# Reading a minibinder's interface with a single-stranded DNA-binding protein

Target, a single-stranded DNA-binding protein from Eubacteriales: MLRGIAIGRLVADPQLREIKKNGLTYKVCEFRIACQQRKDDVDFIKITAWRGMGDFIFKHCVKGQKVAILGRLKIPPYDKEKGRSYEPYIVCSEFEFADSKKKEAKAAPPHEEPGPDDENLYKTLSEDDLVNSDKEEKQC

Starting minibinder, 92 residues: GRRLGREDLRFEVRTDRGRTHRFLPISGSPGLSLREARAAARVAARFALRHRANFADFADVLHPLARTPRDAREFGAFARRLDREVERARRQ

Here is the predicted structure of the unmutated complex.
């Protein structure tokens, strides 16, 4: 199982979205963190967090918050049909605040139930980025 | 092993059932602050408890990222406490 662990600051406020799959509605929180490797070398990684973990991060994080993330690392395959690549991302399973300026969370972040079982989920998540939409509803 | 590939910057974490999880390197600035290293250790400890993985494998990787020798020593003590807490929780 390929996994990632990353420490970085949110580059923008997290966004909470809804995905409908097989008659079920799932909440997903999406954000990117800036992980400084060296003074002039920063890596960016996309994070998704489902259900209660997503709600927790959406409520408690804003731009600039430093966090530690552990989860499954997804590296989507090249899409020959559309002639494009999709952004790699971590599906968050463990979360901690890493800032010196503490927010005291009264409780640990919830351990999360998985998102929808869909091997093409990266396409659905990325189509909204391309069409500038908050919800998956358009066909291109 | 704790470090499999020198070129891919991966490390492995074993479970008590002999399974392995492959991790890409921890991203961060040159050396983690003590608070950052502790946060990384807490997410690693939760993972180790849930997946019955060896927490010490994470501690070995996190130690080289500490910014100062003093922070490395304080992190070492913190990591040993976390390791004991994980082991205690696994016995229950």
């Amino acid at each position: 199982m390929l996994r990632g662990i990353a420490i970085g600051r949110l580059v923008a406020d997290p966004q909470l979205r809804e995905i409908k799959k097989n008659g079920l509605t799932y909440k997903v929180c999406e954000f990117r963190i800036a992980c400084q490797q060296r003074k002039d070398d920063v890596d960016f990684i996309k994070i998704t967090a489902w259900r209660g973990m997503g709600d927790f991060i959406f409520k408690h994080c804003v731009k600039g918050q430093k966090v530690a993330i552990l989860g499954r690392l997804k590296i989507p395959p090249y899409d020959k049909e559309k002639g494009r690549s999709y952004e790699p991302y971590i599906v968050c399973s463990e979360f901690e605040f890493a800032d010196s300026k503490k927010k005291e969370a009264k409780a640990a972040p919830p351990h999360e139930e998985p998102g929808p079982d869909d091997e093409n989920l990266y396409k659905t998540l990325s189509e909204d980025d391309l069409v500038n939409s908050d919800k998956e509803e358009k066909q291109c | 092993g704790r470090r499999l590939g020198r070129e891919d910057l991966r490390f492995e974490v074993r479970t008590d059932r002999g399974r392995t999880h492959r991790f890409l390197p921890i991203s961060g600035s040159p050396g983690l602050s003590l608070r950052e290293a502790r946060a990384a250790a807490r997410v690693a400890a939760r993972f180790a408890l849930r997946h019955r993985a060896n927490f010490a494998d994470f501690a070995d990787v996190l130690h080289p990222l500490a910014r100062t020798p003093r922070d490395a020593r304080e992190f070492g003590a913190f990591a040993r406490r976390l390791d004991r807490e994980v082991e205690r929780a696994r016995r229950q």

The site lies mostly on the target's strands. The binder's second strand pairs with the backbone at target M1 and R3, and the following loop reaches target Q37. The binder's first helix crosses a hydrophobic patch (target I5, I7, A68 and L70) bordered by the charged target residues K66, E94 and E96.

All structures here, and all judgments of whether binding rises, falls or holds, are computed rather than measured. Residues belong to the binder unless marked as the target's. Each design is made from and compared with the current lead, initially the starting sequence.

## The paired strand and the hydrophobic patch

In terms of predicted binding, is P30F+V43D an improvement or a regression over the current lead? A large regression. Loop residue P30 rests on target R38, and helix residue V43 sits among target I5, A68, L70 and E94 through E96. The variant cannot be placed reliably. Aspartate probably suits neither the hydrophobic nor the acidic neighbours, though P30F may contribute.

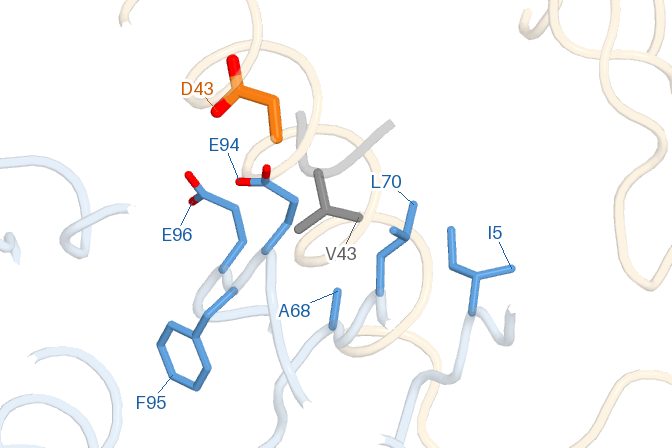
V43D is overlaid on the earlier pose near target I5, L70 and E96, with the old side chain gray, the new orange and target residues blue. Only one of the repeated predictions is pictured each time, with dashes for its possible hydrogen bonds; a bond that most other predictions lack is treated as absent in the text.

Suppose R22W+A39I were present. Would the design be expected to bind more poorly? Yes, far more poorly. In the lead, R22 pairs its backbone with target M1 and R3, while A39 in the helix meets target A98. No dependable complex emerges, perhaps because one or both replacements are awkwardly bulky.

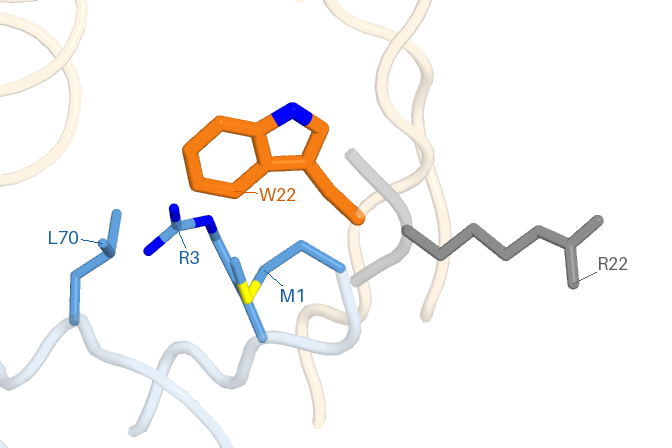
R22W is overlaid on the earlier pose beside target M1, R3 and L70.

What's the likely effect of L24F+F58K? Likely a large loss in binding. L24 pairs with the backbone of target R3 and leans on target L73; F58, in the second helix, covers target L70. The variant's position is uncertain, but a ring may crowd the strand, and lysine is a poor partner for leucine.

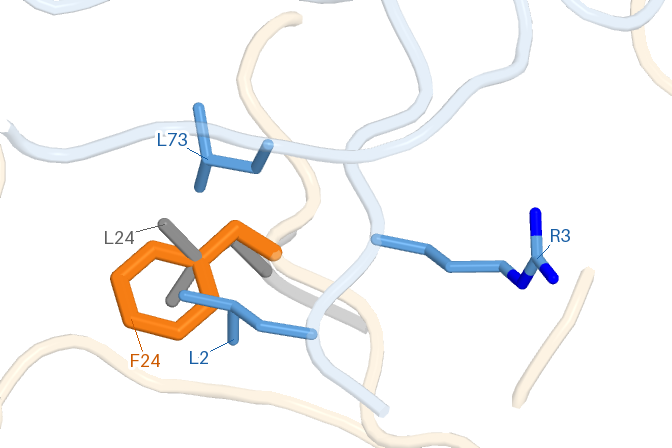
L24F appears with target L2, R3 and L73.

Is F23Q+P30Q a predicted improvement or a regression? A severe regression. Strand residue F23 lies against target R3, I5 and L70, and P30 against target R38. With two glutamines, no convincing binding mode is found. Losing the ring over the hydrophobic patch is a plausible cause, though neither substitution is tested alone.

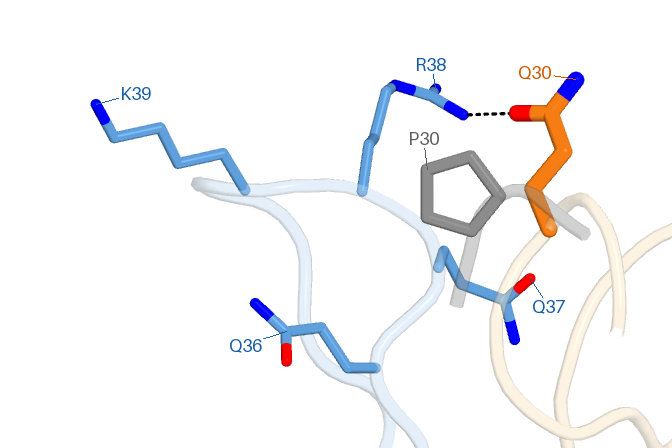
P30Q appears with target Q36, Q37, R38 and K39.

With R22I+R50F, would modelled binding become poorer? No, better. Position 22 trades backbone bonds with target M1 and R3 for packing against target R3 and I5. In the helix, F50 stays against target H111 but gives up arginine's hydrogen bond to it and the salt bridge to target E94. Nearby, H21 shifts from target R3 to the backbone of target M1. Nonpolar packing at either substituted position may explain the gain. Both substitutions are carried forward.

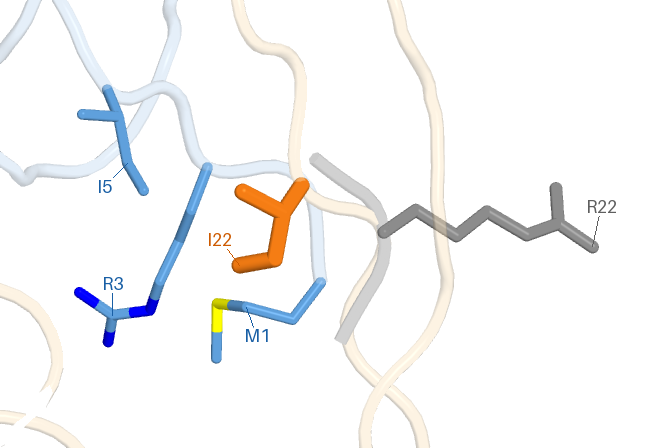
R22I is shown beside target M1, R3 and I5.

## The charged border and the strand's end

What would E36D+R46K probably do? Cause a large predicted loss. In the lead's helix, E36 lies against target I7 and forms a salt bridge with target K66, while R46 bridges to target E94. Both charges are preserved, yet the variant has no trustworthy placement, suggesting that reach or shape matters too.

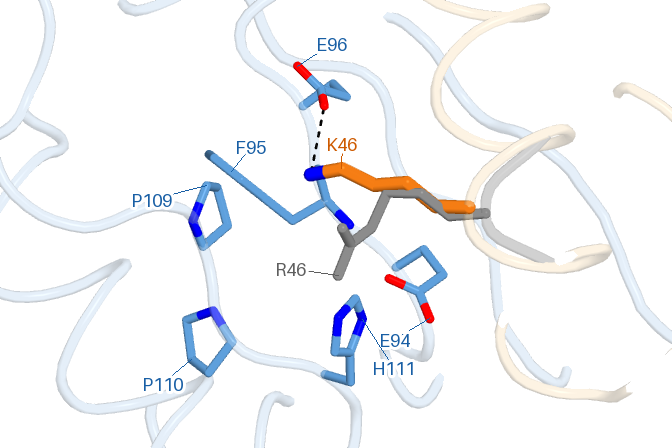
R46K is shown with target E94, F95, E96 and H111.

Does P25L+S29Q improve or worsen computed binding? It improves it. P25 makes a backbone hydrogen bond to target Q37, whereas L25 settles against target I5. Loop position 29 only grazes the target before and after. H21 returns to target R3, and T20 pairs with the backbone of target M1. Leucine plausibly helps by adding hydrophobic contact and the backbone NH that proline lacks, but its share is not isolated. This design becomes the current lead.

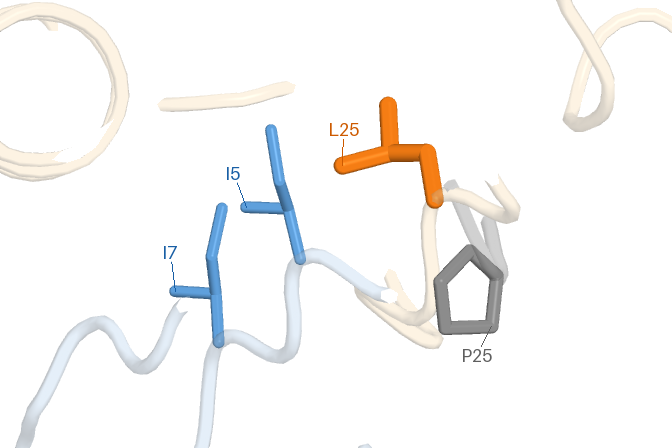
P25L appears near target I5 and I7, with the old binder overlaid on the new pose.

Suppose L25F+E36F were introduced. Would predicted binding suffer? Yes, greatly. The substitutions replace the leucine on target I5 and the glutamate bridging to target K66, and no reliable complex results. Phenylalanine cannot make that salt bridge, and either ring might be too large.

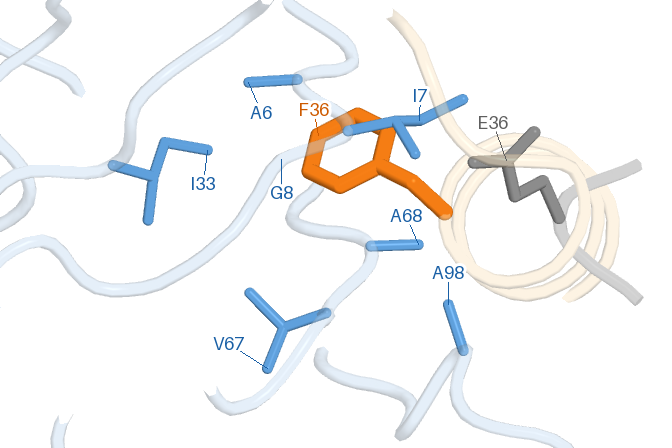
E36F is overlaid on the earlier pose near target I7, V67, A68 and A98.

## The helix face and its flanking contacts

What's the likely effect of T20S+A40S? Likely a loss in binding. S20 keeps the backbone bond to target M1. A40 brushes target I5, I7 and A68, and S40 only the latter two, while L32 loses its contact with target I7. A hydroxyl may be unwelcome in these nonpolar surroundings.

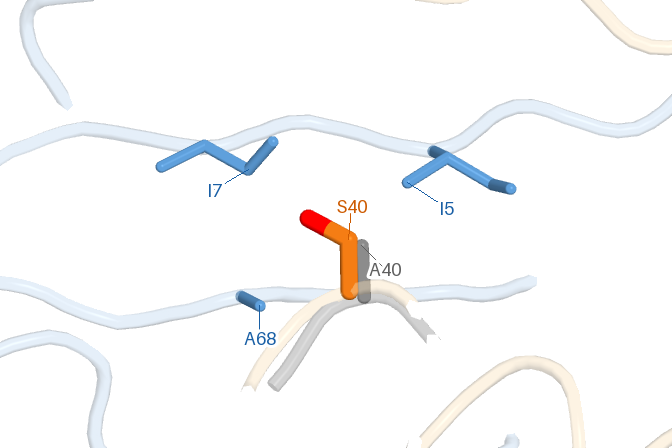
A40S is shown with target I5, I7 and A68.

For expected binding, is T20D+V43L a step forward or back? A long step back. D20 loses the backbone bond to target M1. L43 keeps valine's contacts with target L70 and E94 through E96, adding target A68 and I69. The weakened strand pairing may outweigh these additions, or leucine may fit less comfortably despite them.

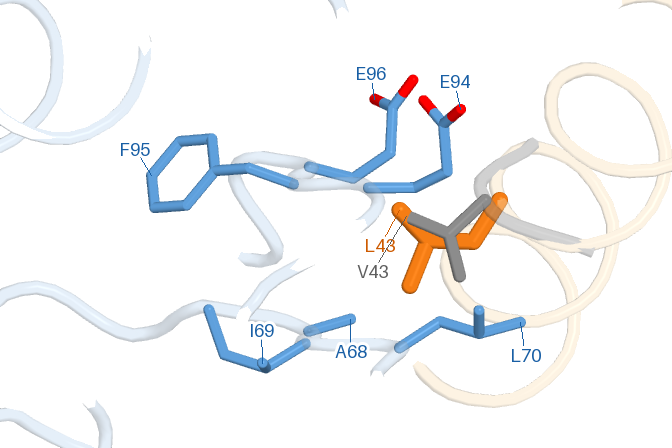
V43L appears among target A68, I69, L70 and E94 through E96.

Would R35N+A40Y make a poorer binder in the model? Yes, a poorer one. R35 touches target D99 and S100, close to the like charge of target K103; N35 keeps only target S100. Y40 presses on target I5, which alanine merely skims. Backbone bonds from T20 to target M1 and I26 to target I7 disappear, so the ring may be disturbing the strand.

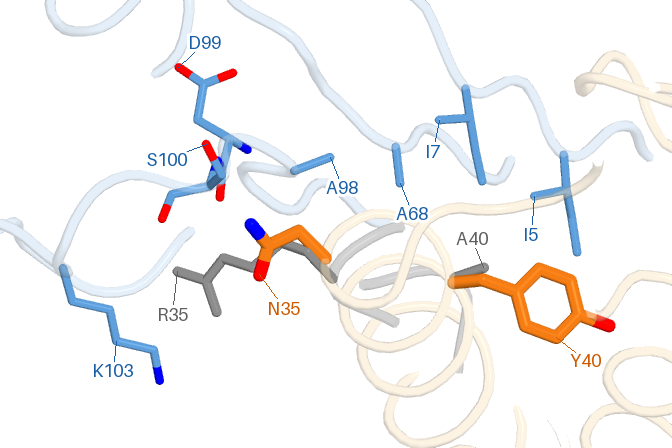
R35N+A40Y is shown with target I5, I7, D99, S100 and K103.

## The loop and the neighbouring helix

How is G28K+L32Y likely to affect binding? It likely weakens it. G28 bonds to the backbone of target Q37, which K28 scarcely reaches. L32 rests on target I7, whereas Y32 finds no lasting partner. The loop may depend on glycine's flexibility, leucine's fit, or both.

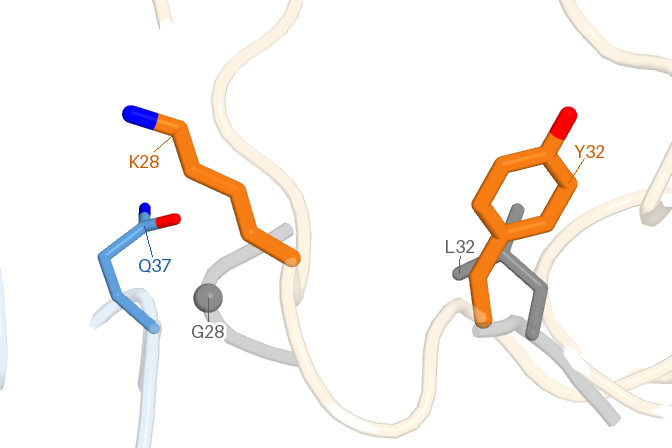
G28K+L32Y appears near target Q37, with the old binder overlaid on the new pose.

Is S27Y+R46K a computed improvement or a regression? A large regression. Y27 keeps serine's contact with target I7 and adds a backbone hydrogen bond to target Q37. However, R46 in the current lead bridges to both target E94 and E96, and K46 only to the latter. T20 and H21 also lose their bonds to target M1 and R3. Arginine's broad charged group may be better at spanning the two acids.

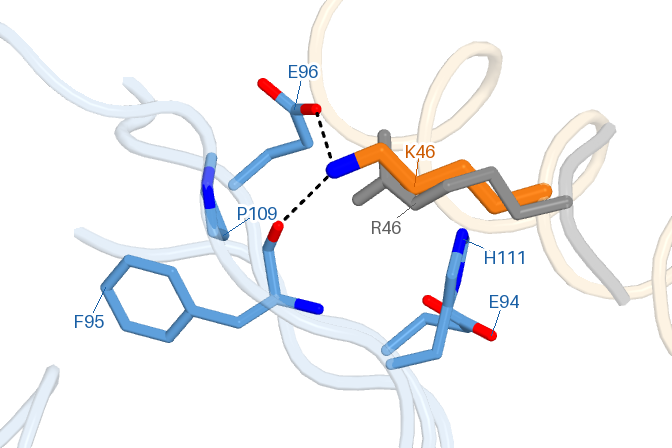
R46K appears beside target E94, F95, E96 and H111.

Suppose T20Q+A44L were present. Would binding be predicted to fall? Yes, steeply. Q20 retains the backbone bond to target M1. A44 hardly reaches target L70, while L44 lies against both target I5 and L70, and F58 loses target I5. Leucine may displace that ring, though the contacts do little to explain so large a drop.

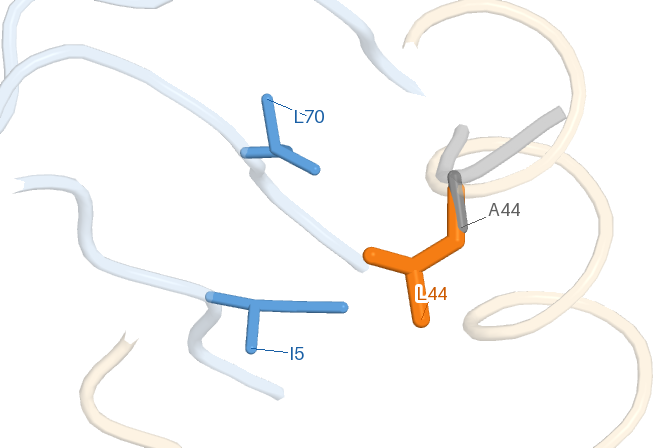
A44L is shown with target I5 and L70.

## Side chains along the strand and helix

What should be expected of L25G+R35A? A large predicted loss in binding. It strips away the side chains that meet target I5 and target D99 and S100, leaving the binder without a credible placement. Glycine may also make the strand too flexible to pair well.

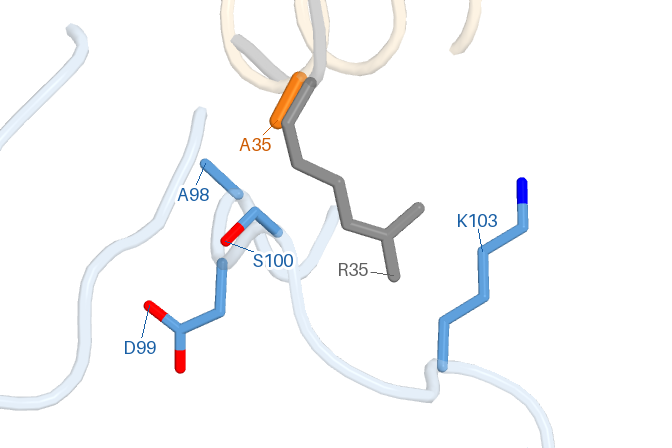
R35A appears with target A98, D99, S100 and K103.

Does R42Q+A44S raise or lower modelled binding? It lowers it sharply. Q42 still touches target E96 and removes a positive charge near target K103. S44 skims target L70, as alanine does, and also target I5. These contacts do not explain the result; weaker attraction to the target's acids or a poorly placed hydroxyl might.

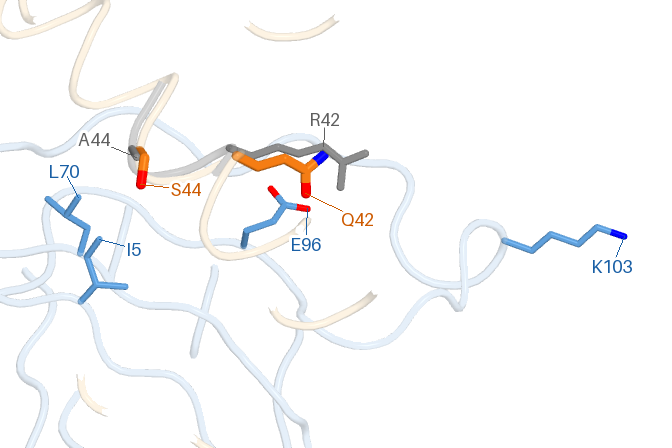
R42Q+A44S is shown with target I5, L70, E96 and K103.

With L25N+S27F, would the design be a poorer predicted binder? Yes, much poorer. N25 bonds to the backbone of target I5 and to target Q37 but lacks leucine's packing. F27 leaves target I7 for glancing contacts with target Q36, Q37 and D43. Despite new contacts elsewhere, T20 and H21 lose their bonds to target M1 and R3. The new polar bonds apparently cannot compensate.

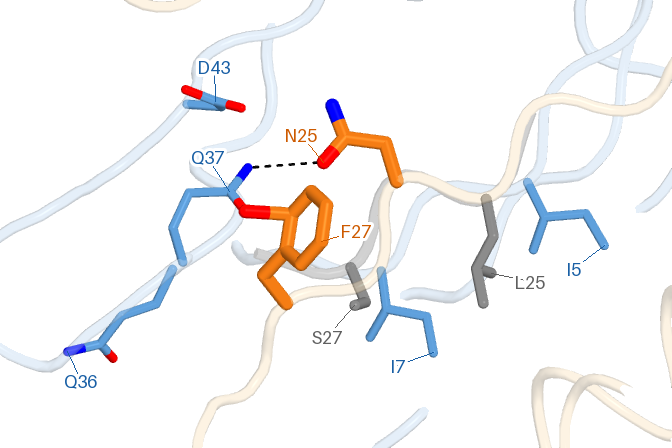
L25N+S27F appears with target I5, I7, Q36, Q37 and D43.

What's the likely effect of F23Q+A40W? Likely a large loss in binding. It removes the ring lying on target R3, I5 and L70 and puts tryptophan where alanine lightly meets target I5, I7 and A68. The bound arrangement is unresolved, so lost packing and crowding both remain conjectures.

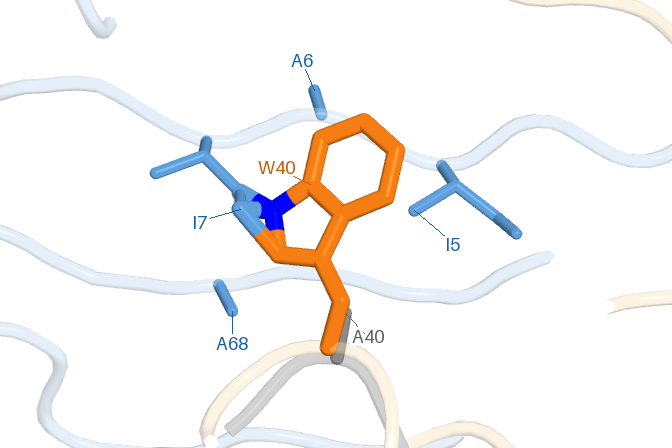
A40W is shown among target I5, A6, I7 and A68.

In predicted binding, is F23Y+R46E an improvement or a regression? A large regression, with no well-defined complex. E46 puts a negative charge where arginine bridges to target E94 and E96, which probably causes repulsion. Y23 adds a hydroxyl to the ring beside target I5 and L70, but its separate effect is unknown.

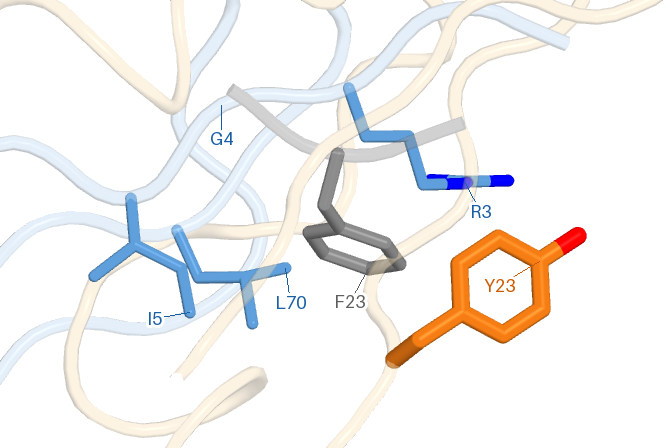
F23Y is overlaid on the earlier pose beside target R3, G4, I5 and L70.

## The whole interface

The best design carries R22I+P25L+S29Q+R50F and is predicted to bind far better than the start.

Its sequence: GRRLGREDLRFEVRTDRGRTHIFLLISGQPGLSLREARAAARVAARFALFHRANFADFADVLHPLARTPRDAREFGAFARRLDREVERARRQ

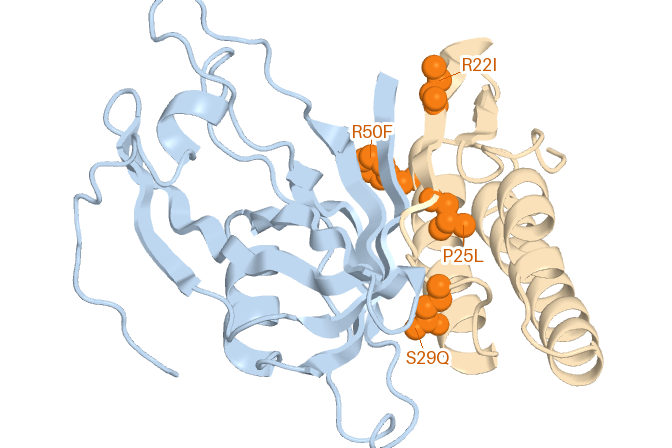
The final complex shows the target in pale blue and the binder in pale orange, with side chains that differ from the start as orange spheres.

The predictions favor a binder strand whose backbone pairs with target M1, R3, I5 and I7 through T20, I22, L24 and I26. Hydrophobic side chains accompany that pairing, notably F23 over target I5 and L70 and a medium-sized aliphatic L25 on target I5. In the loop, the favored design keeps G28 bonded to target Q37, with S27 and L32 against target I7.

Along the helix, they favor small nonpolar residues facing the target (A39, A40, V43 and A44), with E36 reaching target K66, R46 spanning target E94 and E96, and F50 against target H111. R35 and R42 are also retained.

Because every substitution comes paired with another, these preferences are inferences. Taken together, the predictions disfavor added bulk or polarity on the helix's small residues, shortened or reversed charged side chains at its salt bridges, and new contacts that come at the expense of strand pairing.